# Building a helical binder against a bacterial dehydratase

The surface this binder covers is mostly helical, a strip where charged side chains alternate with nonpolar ones, flanked by loop residues. It belongs to 4a-hydroxytetrahydrobiopterin dehydratase from Candidatus Kaiserbacteria, a member of an enzyme family that helps recycle the tetrahydrobiopterin cofactor. The sequence shown may be one domain of the protein. The structures and outcomes described here all come from computation; none has been measured.

Target sequence: MKNDWIEVDNTLQKTFALSDFKEALAFTNMVGEIAERLQHHPDICIKDFNKVSIATSTHEEGNIITTKDRDLVDAIDNLNIS

Starting binder, 75 residues: DERRRVERWLRRIRRRLGLDPSPEELEEIARTPEGRKFLKYARLALRAQTFGEARAAITAFQTVFPDLFARYIAD

Here is the predicted structure of the unmutated complex.
Amino acid sequence: MKNDWIEVDNTLQKTFALSDFKEALAFTNMVGEIAERLQHHPDICIKDFNKVSIATSTHEEGNIITTKDRDLVDAIDNLNIS
Amino acid sequence: DERRRVERWLRRIRRRLGLDPSPEELEEIARTPEGRKFLKYARLALRAQTFGEARAAITAFQTVFPDLFARYIAD
């Protein structure tokens, strides 16, 4: 079940709000390590000092959403720190 | 050497906060929102599936909660 992830232009996107910039950076690093484990890498952008925007799609399948994107989203949501 | 340090910190987290914690110590930590979030990071480090994920969680632990990390983990 998607938890505030939205579909935009064949990508799954969500913005996470952290307490401050240090926590946003920490969250970004943890997402990066999950992406390495799953071998599926999202776009990650830190905005407004404490917001982390994540967008994922499967480029090798023609820029559509696949189970790789859904598995990544689930793993990121399981961090459960925001 | 970094791997050994991370693994030592993981063992300390597991001992102090995961497997055999002092009930009084956990209750005191959990009394505040900061302490509760500190415990969330501890849980993330313990359930990490790769060394890199464990290292990232521990780095977050040290960076976001330097005083609590020093008090309970860094020895």

On the target, Lys22, Glu23, Ala26, Met30, Glu33, Ile34 and Arg37 line the main helical strip, with Ser19 just before it and Leu79 near the far end of the chain. The binder meets them with helices 3 and 4 and the loop between. In the starting model, binder Lys37 and Tyr41 engage Glu23, Leu44 touches Leu79, and Glu53 forms a salt bridge with Arg37. Binder Ala56, Ala60, Thr63 and Val64 continue along the strip towards Lys22.

## Step 1: p.Thr63Ile

For p.Thr63Ile, the model expects binding to hold at about the same level, so the starting design remains the best design so far. Position 63 is on binder helix 4, where threonine rests against target Lys22. Isoleucine does the same, while Ala60 loses its contact with target Ala26. The likely reason for the small effect is that either side chain offers Lys22 a nonpolar surface.

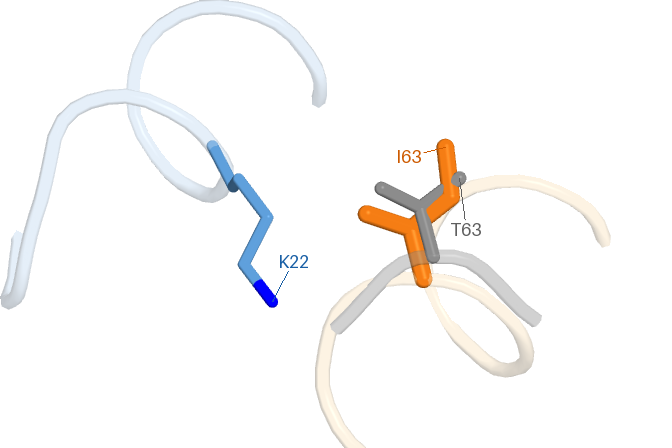
Close-up of p.Thr63Ile, with the old side chain in gray, the new one in orange and target Lys22 in blue. Throughout, dashed lines are the polar contacts of just the one model drawn; a bond that most other predictions lack is treated as absent in the text.

## Step 2: p.Leu44Phe + p.Glu53His

Within the binder, the p.Leu44Phe + p.Glu53His change is predicted to decrease its affinity for the target by a large margin, and the starting design is kept. Leu44, on helix 3, touches target Leu79. Glu53, on helix 4, lies against Glu33, Ile34 and Arg37 and pairs its charge with Arg37. The model finds no reliable placement for either new side chain. Losing the negative charge opposite Arg37 may contribute, but the pair cannot be separated.

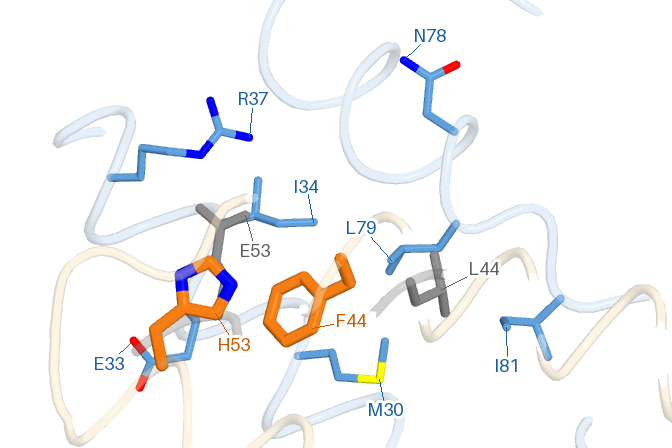
Close-up of p.Leu44Phe + p.Glu53His, with target residues including Glu33, Arg37 and Leu79.

## Step 3: p.Glu53Asp

With p.Glu53Asp in place, the target is predicted to be engaged far worse than by the best design so far, which is still the start. This replacement acts alone at the position facing target Glu33, Ile34 and Arg37. Aspartate keeps the negative charge but is shorter, and the model no longer places it dependably. The inference is that charge is not enough here; the side chain also needs the length to reach Arg37.

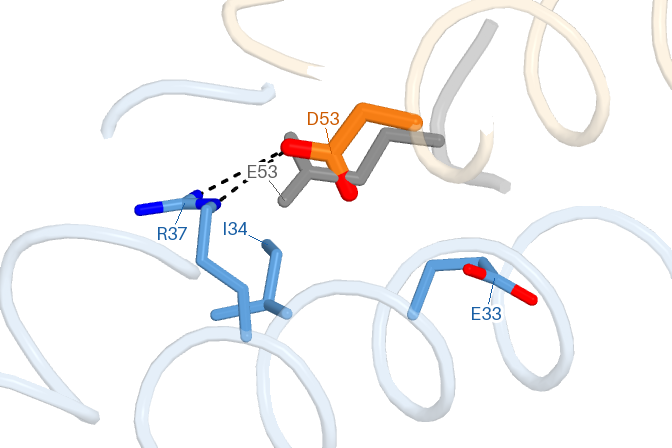
Close-up of p.Glu53Asp, with target Glu33, Ile34 and Arg37.

## Step 4: p.Leu44Asp

If p.Leu44Asp is introduced into the binder, binding to the target is predicted to weaken greatly, and the starting design stays in front. The leucine it replaces on helix 3 makes a nonpolar contact with target Leu79. No trustworthy position emerges for the aspartate. A charged group beside Leu79 would probably pay a cost for leaving water without gaining a partner.

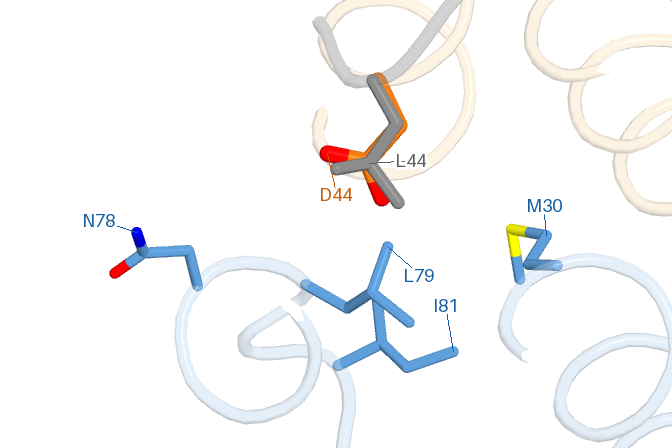
Close-up of p.Leu44Asp laid onto the earlier design's pose, with target Met30, Asn78, Leu79 and Ile81.

## Step 5: p.Ala70Glu

p.Ala70Glu, when placed in the best design so far, is predicted to leave binding to the target about where it was, and it is not carried forward. Position 70 is on helix 5, with no lasting contact to the target as alanine or as glutamate. Elsewhere, binder Gln49 gains a hydrogen bond to target Arg37. The distance of position 70 from the interface probably explains the small effect.

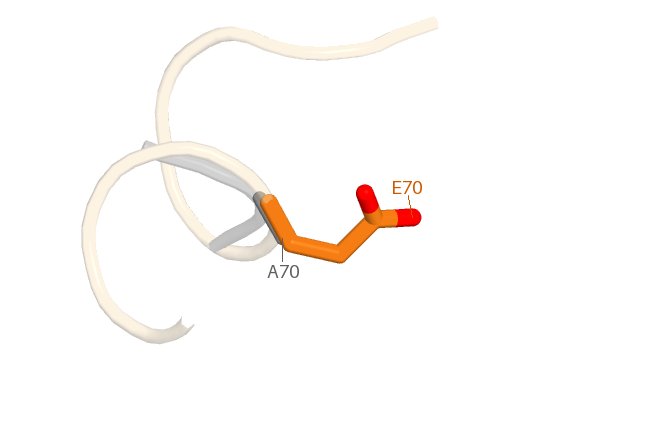
Close-up of p.Ala70Glu, with no target residue close enough to be drawn.

## Step 6: p.Lys37Glu + p.Glu53Asp + p.Ala56Asp

Against the target, the p.Lys37Glu + p.Glu53Asp + p.Ala56Asp variant is predicted to perform far worse than the best design so far, so the start is retained. Lys37 hydrogen-bonds to target Ser19 and forms a salt bridge with Glu23, while Ala56 sits against Met30. None of the three new side chains is placed with confidence. Glu37 would set like charges together at Glu23, but p.Glu53Asp alone already has a large predicted cost, so the other two cannot be judged.

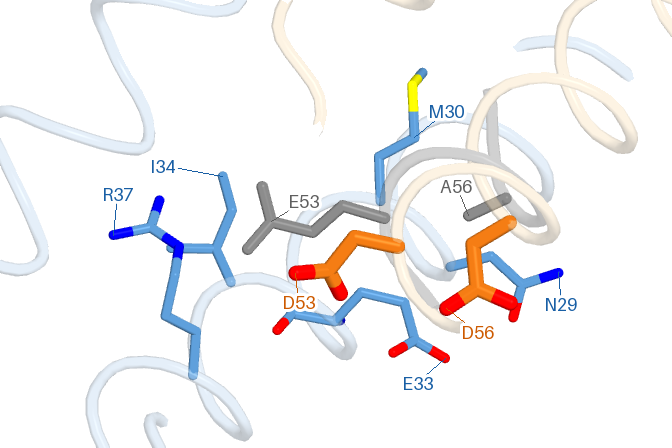
Close-up of p.Glu53Asp and p.Ala56Asp laid onto the earlier design's pose, with target Asn29, Met30, Glu33, Ile34 and Arg37.

## Step 7: p.Glu53Gln

For p.Glu53Gln, the model expects binding to fall, and the starting design is kept. Glutamine matches glutamate in length but has no charge. It still touches target Glu33 and hydrogen-bonds to Arg37, but the salt bridge and the contact with Ile34 are gone. Binder Tyr41 gains Met30 and Gln49 gains a hydrogen bond to Arg37, while Ala60 loses Ala26. The missing charge is the likeliest reason for the decline.

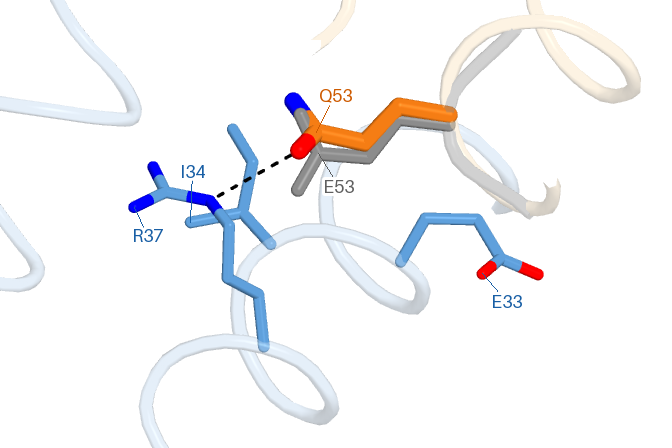
Close-up of p.Glu53Gln, with target Glu33, Ile34 and Arg37.

## Step 8: p.Gln49Leu

Within the binder, the p.Gln49Leu change is predicted not to alter its affinity for the target appreciably, and the start remains the reference. Position 49 is in the loop before helix 4, where glutamine lies alongside target Arg37. Leucine keeps that contact, and Ala60 gains one with Met30. The contact with Arg37 seems not to depend on a polar group at position 49.

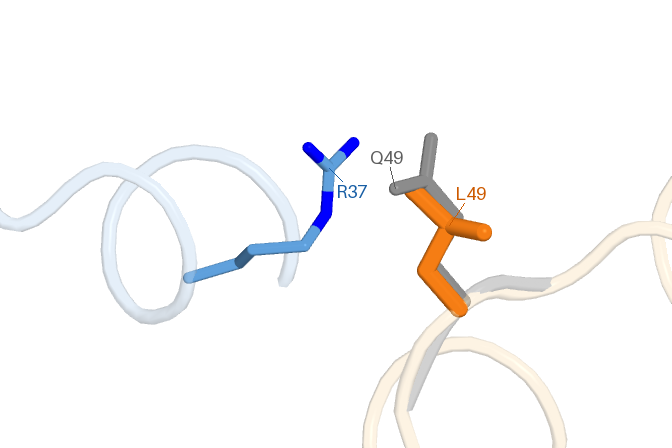
Close-up of p.Gln49Leu, with target Arg37.

## Step 9: p.Gly52Tyr + p.Ala56Asn + p.Val64Lys

With p.Gly52Tyr + p.Ala56Asn + p.Val64Lys in place, the target is predicted to be engaged far worse than by the best design so far, still the start. All three positions are on helix 4: Gly52 grazes target Glu33, Ala56 meets Met30 and Val64 meets Glu23. The new side chains have no dependable placement. Each is larger or more polar than the one it replaces, which may crowd or disrupt a close-fitting helix, though no single replacement can be blamed.

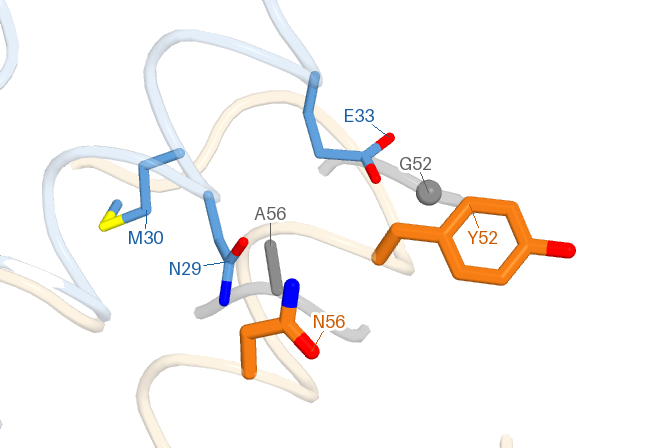
Close-up of p.Gly52Tyr and p.Ala56Asn, with target Asn29, Met30 and Glu33.

## Step 10: p.Leu44Ala + p.Thr63Ile

If p.Leu44Ala + p.Thr63Ile is introduced into the binder, binding to the target is predicted to improve, and both replacements are carried forward. Ala44 makes only slight contact with target Met30 and Leu79, and Ile63 rests on Lys22 as threonine did. Tyr41 now lies against Glu23 and Met30, while Ala60 loses Ala26. A smaller residue at 44 may give Tyr41 room. Since p.Thr63Ile alone changed little, p.Leu44Ala probably matters, alone or in combination.

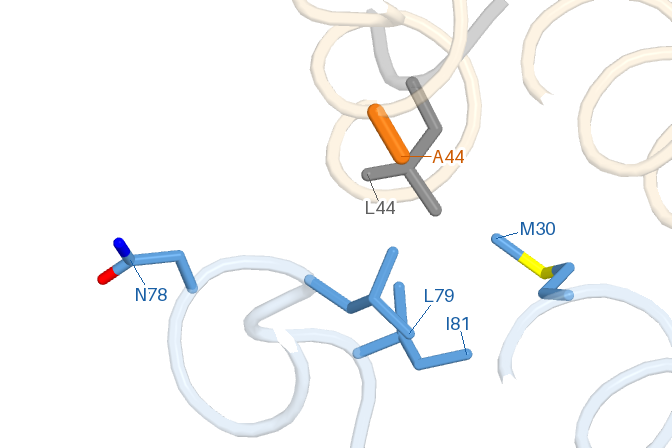
Close-up of p.Leu44Ala, with target Met30, Asn78, Leu79 and Ile81.

## Step 11: p.Thr50Tyr + p.Val64Lys

p.Thr50Tyr + p.Val64Lys, when placed in the best design so far, is predicted to shift binding to the target strongly in the unfavorable direction, so the design from step 10 stands. Thr50, in the loop, touches target Arg37, and Val64 touches Glu23. Neither new side chain can be located reliably. Tyrosine is much bulkier than threonine, and lysine brings charge to a nonpolar position; either could be responsible.

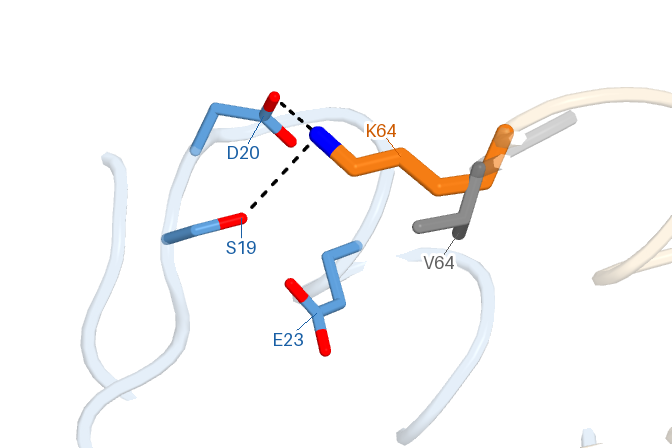
Close-up of p.Val64Lys, with target Ser19, Asp20 and Glu23.

## Step 12: p.Arg47Gln + p.Tyr72Phe

Against the target, the p.Arg47Gln + p.Tyr72Phe variant is predicted to perform worse than the best design so far, which is unchanged. On helix 3, the Arg47 side chain hydrogen-bonds to the backbone of target Asn78; Gln47 has no steady contact. Position 72, on helix 5, has none before or after. The shorter glutamine probably fails to reach Asn78, though the two replacements were not tested apart.

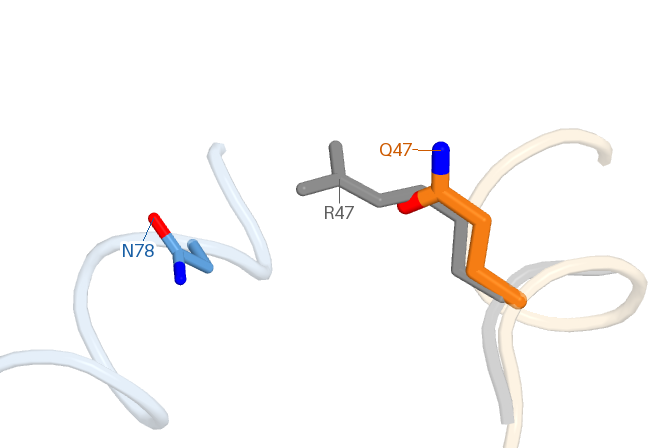
Close-up of p.Arg47Gln, with target Asn78.

## Step 13: p.Gln49Glu + p.Arg55Lys

For p.Gln49Glu + p.Arg55Lys, the model expects binding to hold at about the same level, and neither replacement is kept. Glu49 stays against target Arg37, as glutamine did. Arg55, on helix 4, only skims Glu33, and Lys55 has no steady contact. Lys37 now also lies against Glu23. Glutamate's charge suits Arg37, but any benefit is too small to show or is offset.

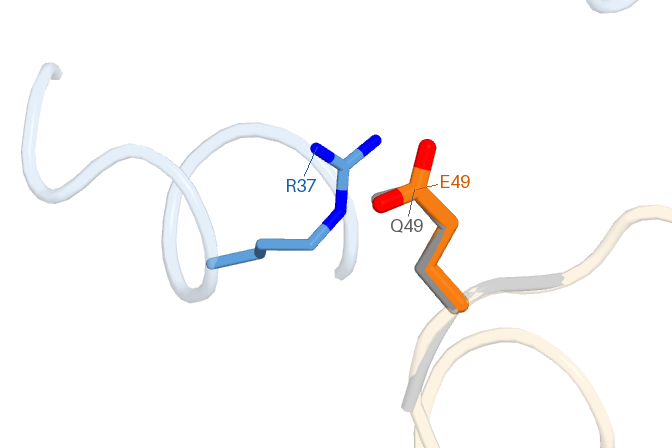
Close-up of p.Gln49Glu, with target Arg37.

## Step 14: p.Lys40Gln + p.Ala56Asn + p.Ile63Arg

Within the binder, the p.Lys40Gln + p.Ala56Asn + p.Ile63Arg change is predicted to decrease its affinity for the target by a large margin, so the step 10 design is retained. Lys40, on helix 3, lightly touches target Asn80, Ile81 and Ser82; Ala56 meets Met30 and Ile63 meets Lys22. The new contacts cannot be read with confidence. Arg63 would bring positive charge near Lys22, a plausible source of repulsion, but the three replacements remain entangled.

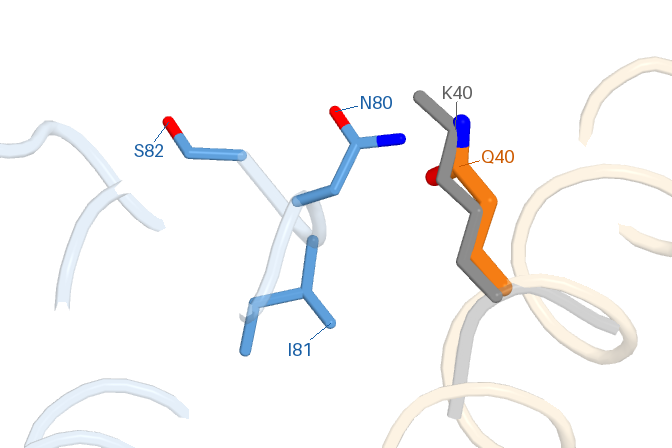
Close-up of p.Lys40Gln laid onto the earlier design's pose, with target Asn80, Ile81 and Ser82.

## Step 15: p.Lys40Met

With p.Lys40Met in place, the target is predicted to be engaged worse than by the best design so far, which does not change. Methionine makes firmer contact with target Asn80 and Ile81 than lysine did. Yet Arg47 loses its hydrogen bond to the Asn78 backbone. That loss may outweigh the added nonpolar contact.

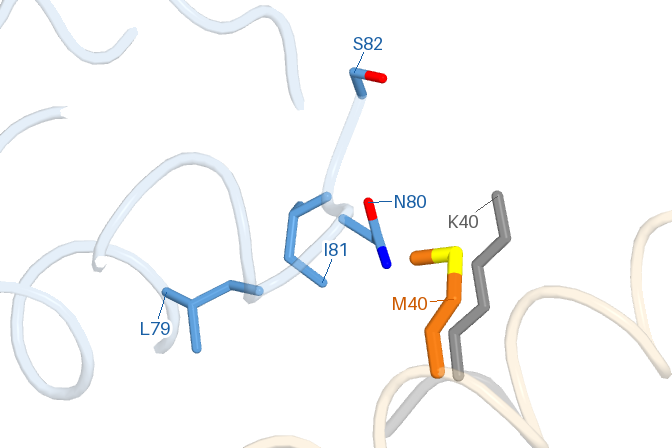
Close-up of p.Lys40Met, with target Leu79, Asn80, Ile81 and Ser82.

## Step 16: p.Gln49Asp + p.Glu53Tyr

If p.Gln49Asp + p.Glu53Tyr is introduced into the binder, binding to the target is predicted to weaken greatly, and the step 10 design holds its place. Gln49 and Glu53 both engage target Arg37, and Glu53 also meets Glu33 and Ile34. Neither new side chain has a credible placement. Tyrosine cannot supply the charge for the salt bridge, a likely part of the problem, though Asp49 was not tested alone.

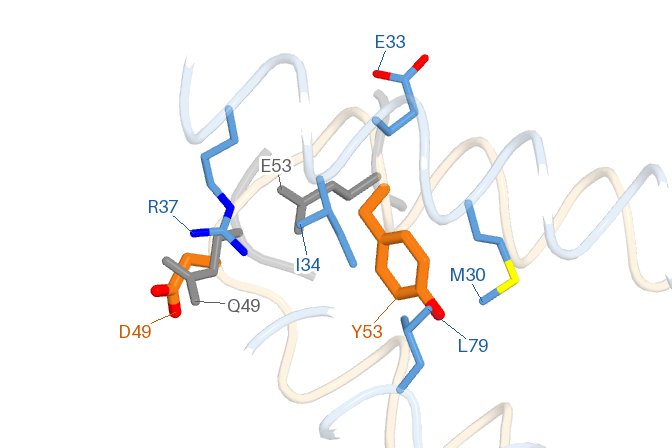
Close-up of p.Gln49Asp + p.Glu53Tyr laid onto the earlier design's pose, with target residues including Glu33, Ile34 and Arg37.

## Step 17: p.Pro21Ala + p.Val64Leu + p.Ile73Val

p.Pro21Ala + p.Val64Leu + p.Ile73Val, when placed in the best design so far, is predicted to shift binding to the target favorably, and all three are carried forward. Leu64 touches target Lys22 as well as Glu23, where valine met only Glu23; Ile63 gives up Lys22. Positions 21, in a loop, and 73, on helix 5, have no steady target contact before or after. Leucine's larger nonpolar surface may help, but the credit cannot be divided.

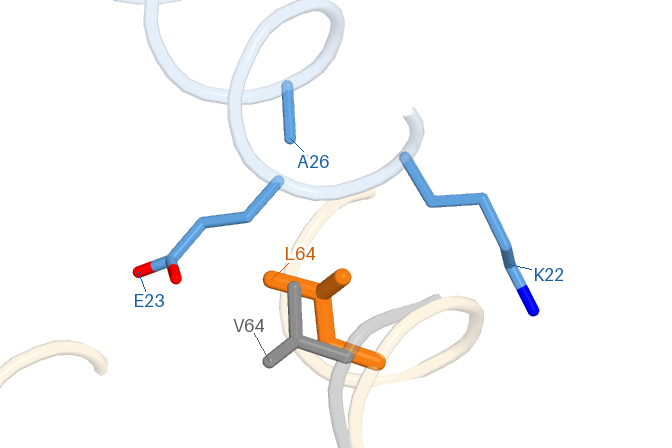
Close-up of p.Val64Leu, with target Lys22, Glu23 and Ala26.

## Step 18: p.Phe61Leu

Against the target, the p.Phe61Leu variant is predicted to perform better than the best design so far, and Leu61 is carried forward. Position 61 is on helix 4 but has no steady target contact with either residue. Elsewhere, Lys37 gains contact with target Glu23 and Leu64 gains Ala26. The smaller side chain may let the binder adjust internally, but the contacts do not establish how.

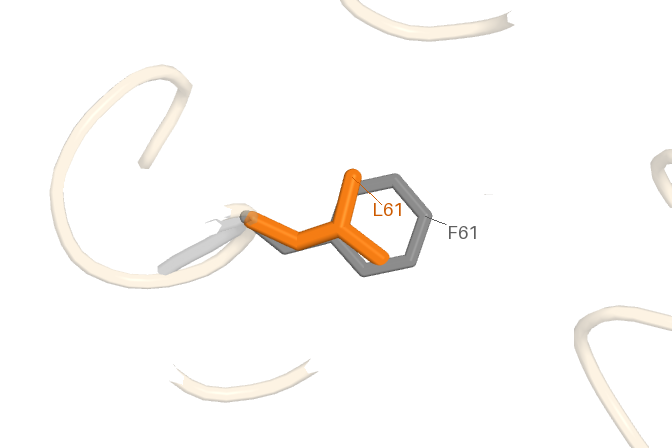
Close-up of p.Phe61Leu, with no target residue close enough to be drawn.

## The final design

The variant from step 18 is the overall best, predicted to bind far better than the start. It carries p.Pro21Ala, p.Leu44Ala, p.Phe61Leu, p.Thr63Ile, p.Val64Leu and p.Ile73Val.

Final binder: DERRRVERWLRRIRRRLGLDASPEELEEIARTPEGRKFLKYARAALRAQTFGEARAAITALQILFPDLFARYVAD

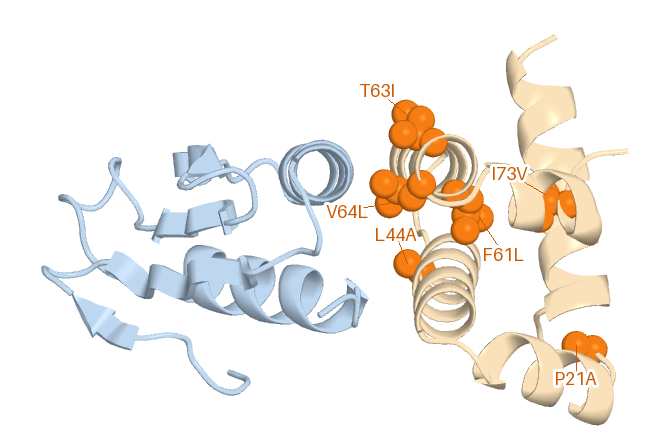
The whole final complex, with the target in pale blue, the binder in pale orange and the side chains that differ from the start as orange spheres.

## What this target wants from a binder

The predictions favor a long, negatively charged side chain at binder position 53, facing target Arg37. Glutamate does this best; aspartate and glutamine each lose ground alone, and histidine and tyrosine appear only in combinations that fare far worse. At the other end, the predictions favor Lys37 beside Glu23, although its reversal to glutamate was tested only alongside other changes.

Between these charges, the surface favors compact or nonpolar side chains. Alanine suits position 44, whereas aspartate there is strongly disfavored. Ala56 fits against Asn29 and Met30, and leucine at 64 reaches Lys22, Glu23 and Ala26. Polar or charged replacements at 56 and 64 occur only in poor combinations, so caution there is sensible but not proven. Tyr41, never varied, bridges Glu23, Met30 and Ile81.

Near the end of the target chain, the predictions favor keeping Arg47, which holds the backbone of Asn78 and Leu79, and Lys40, since methionine there costs binding despite its extra contact. Position 49 is forgiving: leucine is tolerated alone, and glutamate alongside a second change. Finally, residues away from the interface deserve attention too, as position 61 shows.